Engineer: The target is a four helix bundle protein from Bacteroidota.

Target sequence: MSNNKKVYEYGFEKLEVWQISIQLVTEIYTVTGSFPDAEKFGLVSQLRRAAVSISSNIAEGNGREGKDKARFFQIAFSSLMEVLNQLIIASKLKYIEGERLYEIRTTIDEIANKLNALHRYAKSKS

Starting binder sequence: DDEEQKQELIATRLAGLSTRRSRVKRKIAKGPVSKDDPLVKELKEIKKELKALKKKADAMLAALADEYIDKVQELIDEIEQ

Analyst: Every structure and binding outcome discussed here is computed, not measured.

Engineer: What does p.Ala11Gly do in the binder's first helix?

Analyst: It is predicted to impair binding. Ala11 only grazes the target's Ala117, yet with glycine there is no reliable placement of the binder. Glycine's flexibility may weaken the helix.

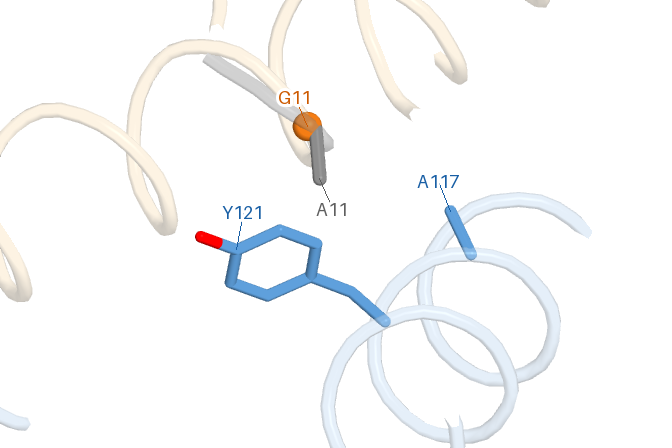
The p.Ala11Gly variant laid onto the parent's pose near target Ala117 and Tyr121, with the old side chain gray, the new one orange and target residues blue. Here and below, any dashes link polar atoms that lie close in one sampled model; the discussion ignores those that don't recur across predictions.

Engineer: And a larger residue there, p.Ala11Leu?

Analyst: That is predicted to be damaging too. The light contact with target Ala117 gives way to an uncertain binding mode. With both a smaller and a larger residue faring worse, I infer that alanine supports the helix while fitting a limited space. Ala11 stays.

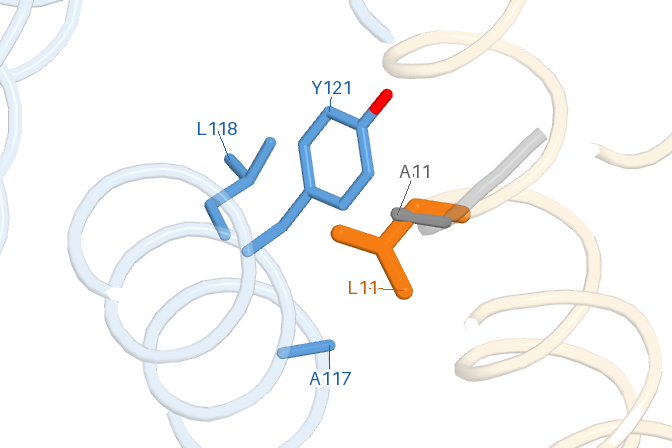
The p.Ala11Leu mutation beside target Ala117, Leu118 and Tyr121.

Engineer: What about p.Ala15Leu, one turn along that helix?

Analyst: It is predicted to diminish binding. Ala15 rests against the target's Asn113 and Lys114, and its backbone hydrogen bonds to Asn113. The leucine variant has no dependable pose, perhaps because the helices approach too closely here for a branched side chain.

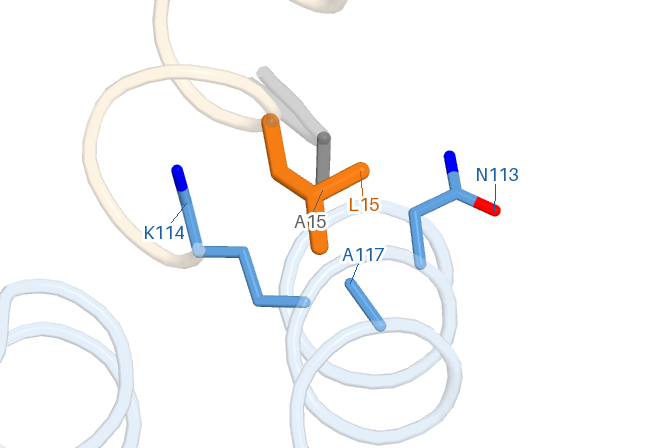
The p.Ala15Leu mutation with target Asn113, Lys114 and Ala117.

Engineer: How does p.Ala15Lys fare?

Analyst: This mutation is predicted to be harmful. Alanine's fit against target Asn113 and Lys114 is replaced by no clear arrangement. Repulsion from Lys114 could contribute, but uncharged leucine also fares worse, so size is the simpler inference.

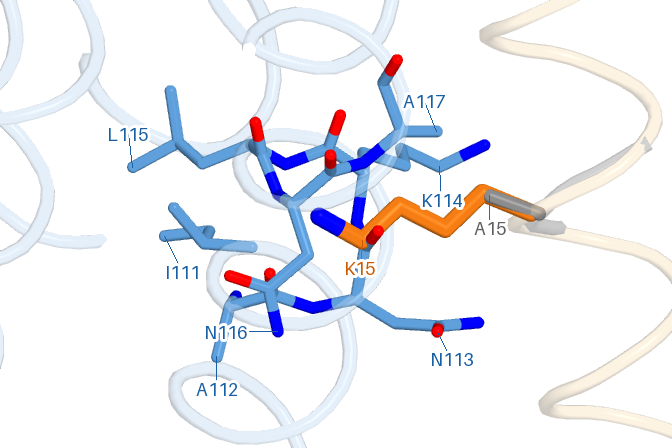
The p.Ala15Lys variant laid onto the parent's pose, along target residues Ile111 to Ala117.

Engineer: What happens with a charge reversal in the first helix, p.Glu8Lys?

Analyst: The reversal is predicted to impair binding. Glu8 forms a salt bridge with the target's Lys69 and lies against its Leu118 and Tyr121. The variant cannot be placed with confidence, plausibly because a positive charge would now face Lys69.

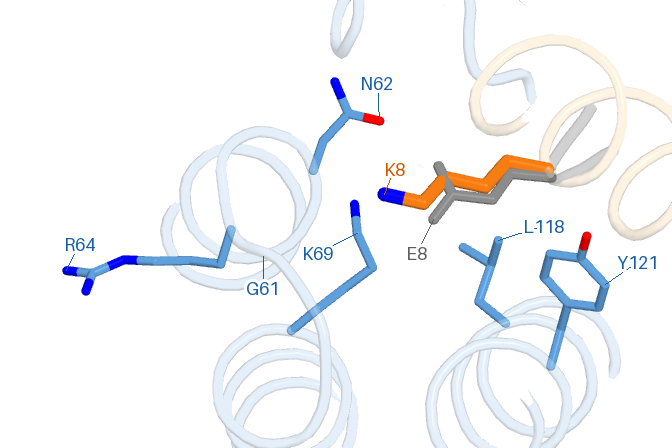
The p.Glu8Lys variant laid onto the parent's pose near target Asn62, Arg64, Lys69, Leu118 and Tyr121.

Engineer: And p.Glu8Asp, which keeps the negative charge?

Analyst: It is also predicted to be damaging, and its pose is uncertain. Aspartate is one methylene shorter, so it may be unable to reach target Lys69 while covering Leu118 and Tyr121. Length seems to matter along with charge, and Glu8 stays.

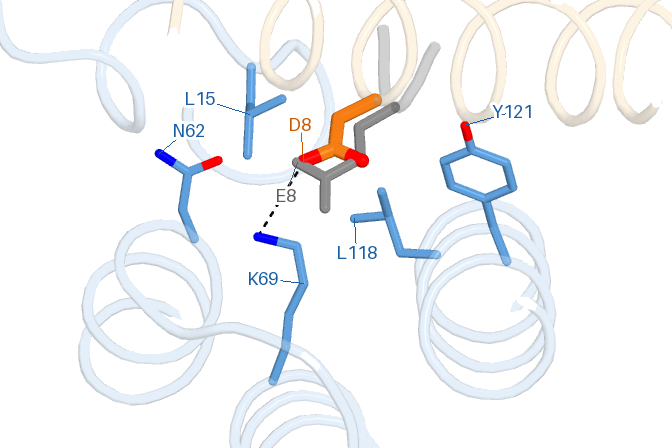
The p.Glu8Asp mutation among target Leu15, Asn62, Lys69, Leu118 and Tyr121.

Engineer: What does p.Arg13Glu do in the same helix?

Analyst: It is predicted to be tolerated, with essentially no change. Arg13 has a salt bridge to the target's Glu16, whereas glutamate makes no lasting target contact. That bridge appears dispensable, as solvent-exposed ion pairs often are. With no gain, the mutation is not kept.

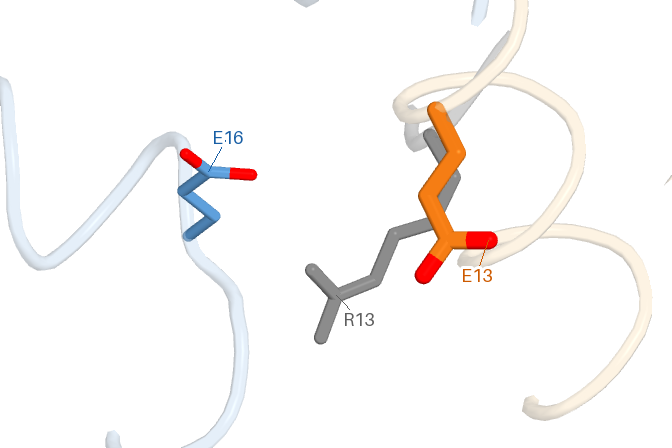
The p.Arg13Glu mutation opposite target Glu16.

Engineer: How about p.Gln5Leu, near the start of that helix?

Analyst: This one is predicted to improve binding. Gln5 only brushes the target's Gly11 and Asn62, while leucine settles against its Gly11, Lys14 and Leu15. A nonpolar side chain probably suits Leu15 and the hydrocarbon stretch of Lys14 better than an amide does. This variant becomes the parent sequence.

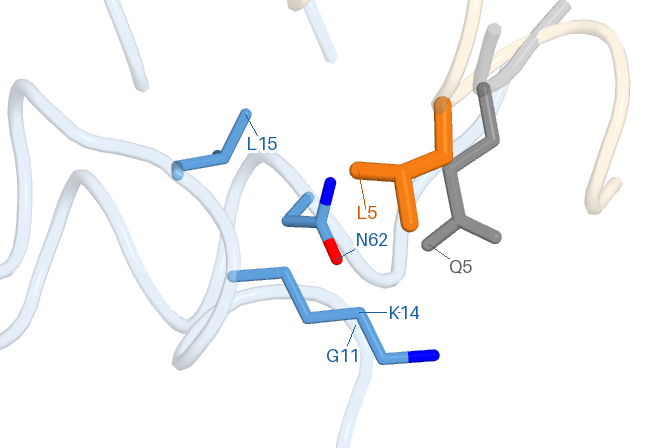
The p.Gln5Leu mutation with target Gly11, Lys14, Leu15 and Asn62.

Engineer: On that parent sequence, what does the neighboring p.Glu4Asp do?

Analyst: It is predicted to diminish binding. Glu4 forms a salt bridge with target Lys69 in the parent sequence, while aspartate pairs with target Lys125 instead, and binder Glu8 gains contact with Lys69. The shorter acid's new pairing may be less useful, so Glu4 is retained.

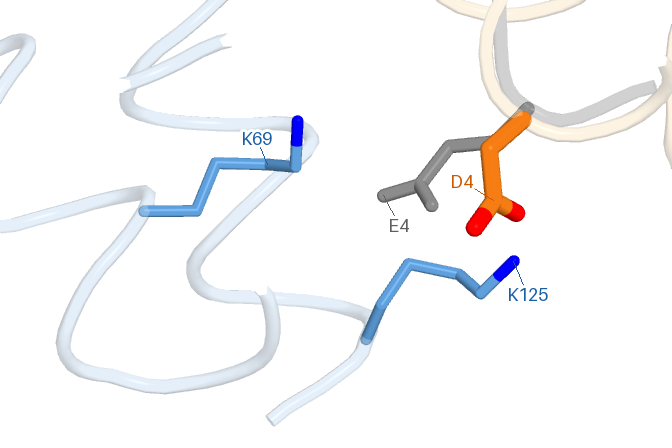
The p.Glu4Asp mutation with target Lys69 and Lys125.

Engineer: What comes of p.Thr12Tyr, also in the first helix?

Analyst: It is predicted to be severely damaging. Thr12 nestles against the target's Lys114 and Leu118, with a hydrogen bond from its backbone to Lys114. With tyrosine, no trustworthy binding mode emerges. The ring is probably too large for this site.

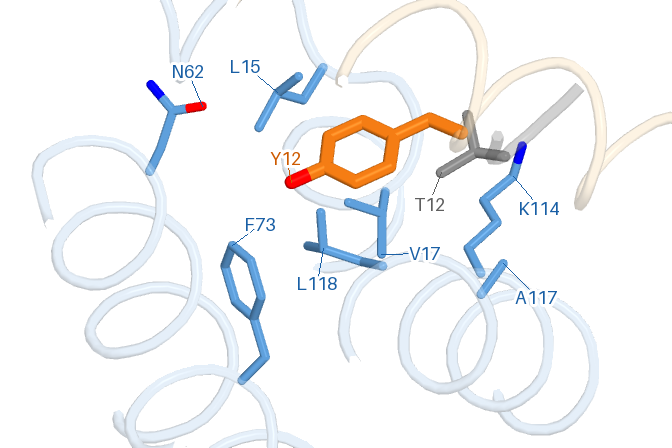
The p.Thr12Tyr mutation among target residues including Leu15, Val17, Phe73, Lys114 and Leu118.

Engineer: And p.Met60Leu, in the binder's third helix?

Analyst: That is predicted to be advantageous. Met60 leans on the target's Tyr121 and Ser124, whereas leucine only skims its Ser124 and Lys125, so the contacts do not explain the gain. The mutation joins p.Gln5Leu in the parent sequence.

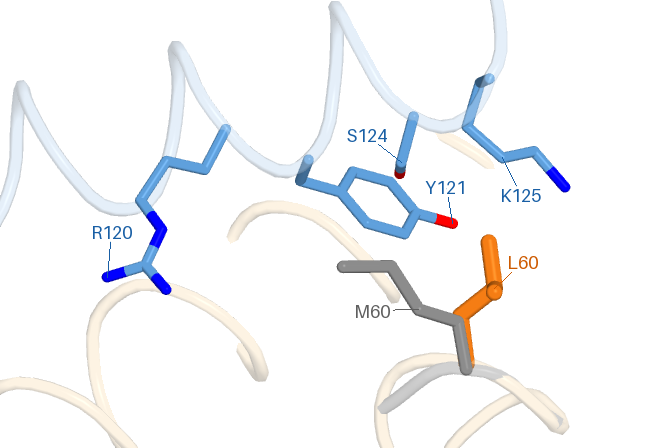
The p.Met60Leu mutation near target Arg120, Tyr121, Ser124 and Lys125.

Engineer: Back in the first helix, what does p.Thr12Asp do?

Analyst: It is predicted to boost binding. Aspartate keeps the backbone hydrogen bond to target Lys114 and adds a salt bridge to it. Where threonine lies against Lys114 and Leu118, aspartate meets the target's Leu15, Glu16 and Val17, hydrogen bonding to the backbone of Glu16 and Val17.

Those residues begin a helix, where free backbone NH groups typically welcome a carboxylate. That may outweigh the nearby negative charge of Glu16. Other contacts shift: binder Leu9 gains target Lys14, binder Leu5 loses target Lys14 and Leu15, and binder Glu8 trades packing against target Tyr121 for Lys69. The mutation is carried forward.

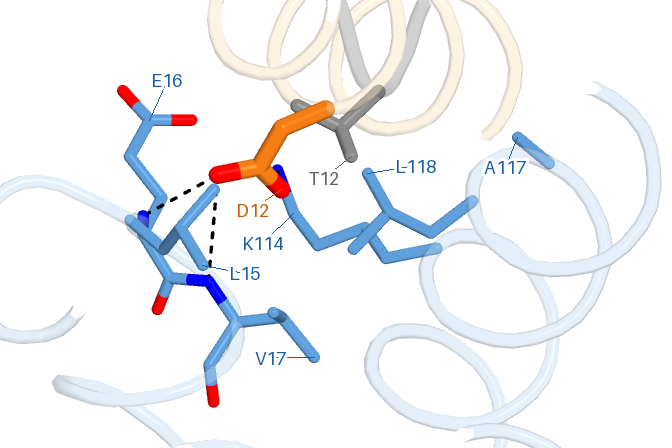
The p.Thr12Asp mutation with target Leu15, Glu16, Val17, Lys114 and Leu118.

Engineer: What about p.Asp58Ala, in the loop before the third helix?

Analyst: It is predicted to impair binding greatly. Asp58 touches and hydrogen bonds to the target's Tyr121, while alanine holds no persistent contact. Binder Leu61 also loses Tyr121, and binder Arg23 loses its salt bridge to target Glu110. New links from binder Gln7 to Tyr121 and binder Glu4 to target Lys69 apparently cannot compensate. I infer that Asp58 helps position the whole binder, and it stays.

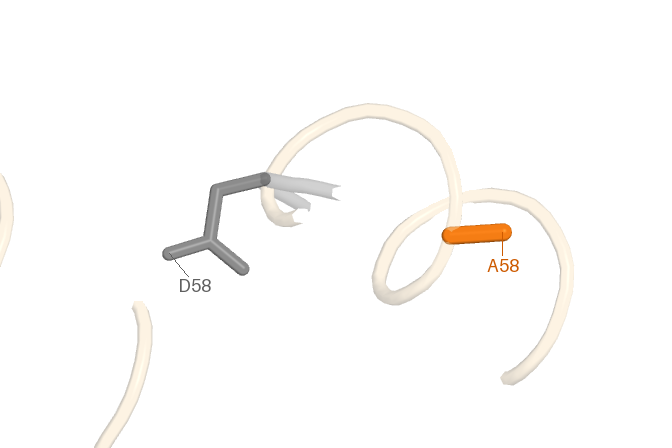
The p.Asp58Ala site, with the parent binder laid onto the variant's pose and no target residue near enough to draw.

Engineer: How does p.Asp12Glu compare with the parent sequence?

Analyst: It is predicted to be harmful. Glutamate keeps the hydrogen bonds to the backbone of target Glu16 and Val17, but loses the packing against Val17 and the salt bridge to target Lys114, though it touches that lysine. Binder Leu9 also loses target Lys14. Aspartate seems to have the length to serve both the backbone and the lysine, so it remains.

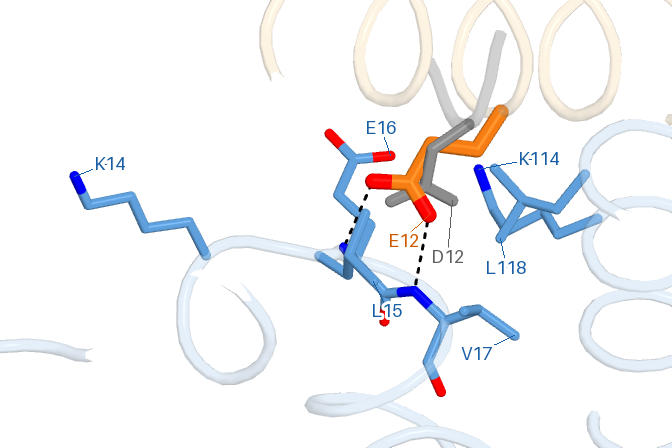
The p.Asp12Glu mutation beside target Lys14 to Val17, Lys114 and Leu118.

Engineer: What is the effect of p.Leu61Phe in the third helix?

Analyst: It is predicted to diminish binding sharply. Both side chains contact the target's Tyr121, but with phenylalanine, binder Asp58 loses its hydrogen bond and packing to that tyrosine. The larger ring may displace Asp58, which would agree with the heavy cost of p.Asp58Ala. Leu61 is kept.

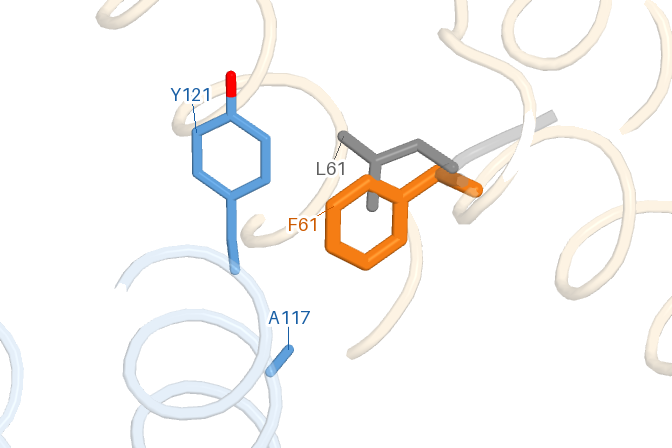
The p.Leu61Phe mutation with target Ala117 and Tyr121.

Engineer: And p.Ala15Tyr in the first helix?

Analyst: That is predicted to be very harmful. Alanine sits close against target Asn113 and Lys114, and the tyrosine variant finds no convincing pose. This again suggests too little room.

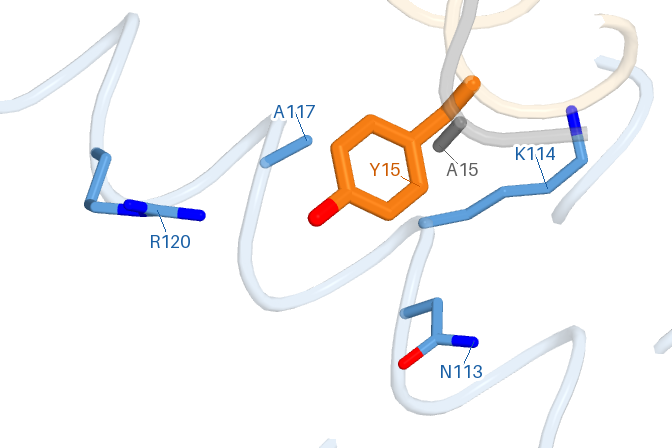
The p.Ala15Tyr mutation near target Asn113, Lys114, Ala117 and Arg120.

Engineer: What does p.Ala15Lys do on the current parent sequence?

Analyst: It is predicted to be strongly damaging. This time the lysine can be placed, against target Asn113, Lys114 and Ala117, but alanine's backbone hydrogen bond to Asn113 is gone. So are the hydrogen bonds from binder Thr19 to Asn113 and from binder Arg23 to the backbone of target Thr106. The long side chain probably wedges the helices apart, and Ala15 stays.

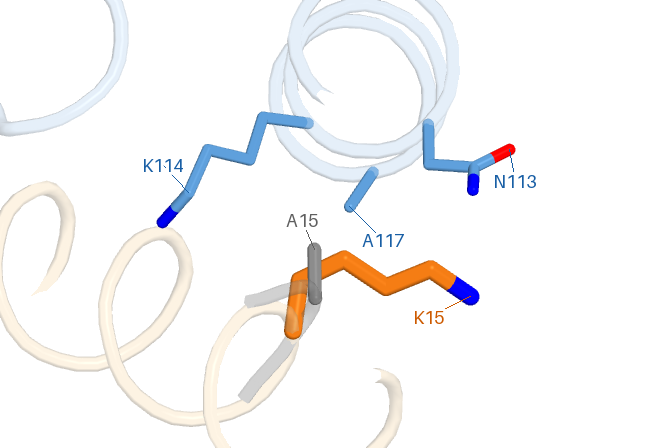
The p.Ala15Lys mutation against target Asn113, Lys114 and Ala117.

Engineer: Which design comes out best overall?

Analyst: The one carrying p.Gln5Leu+p.Thr12Asp+p.Met60Leu. It is predicted to bind far better than the starting binder, with a confidently modelled interface.

Final sequence: DDEELKQELIADRLAGLSTRRSRVKRKIAKGPVSKDDPLVKELKEIKKELKALKKKADALLAALADEYIDKVQELIDEIEQ

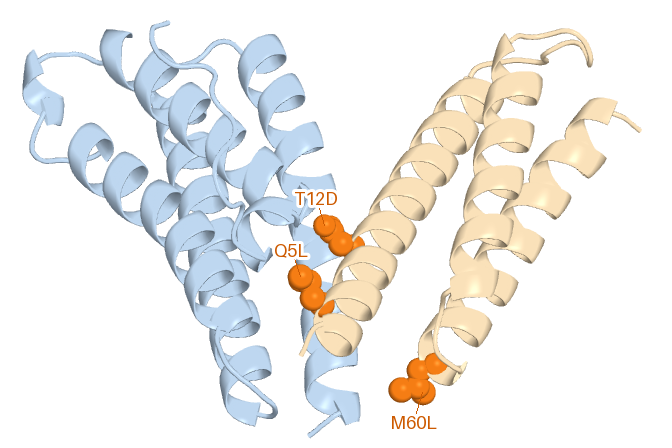
The final complex, with the target pale blue, the binder pale orange and side chains that differ from the start as orange spheres.

Engineer: So what does this target want from a binder?

Analyst: The predictions favor a closely seated first helix with acids of particular lengths. Binder Asp12 engages the target's Lys114 and the backbone of its Glu16 and Val17, while binder Glu8 reaches target Lys69 and Leu118. Glutamate is also preferred to aspartate at binder position 4, and alanine does best at 11 and 15. Binder Leu5 and Leu9 cover the target's Gly11, Lys14 and Leu15, and binder Thr19 and Arg23 make polar links to its Asn113, Glu110 and Thr106, though positions 9, 19 and 23 are untested.

The other favored anchor is target Tyr121, held by the binder's hydrogen-bonding Asp58 and medium-sized Leu61, with leucine preferred to methionine at position 60. The salt bridge from binder Arg13 appears optional.

In the binder, the predictions disfavor bulky side chains at 11, 12 and 15, glycine at 11, lysine or a shortened acid at 8, and changes at 58 or 61 that break the hydrogen bond from Asp58 to the target's Tyr121.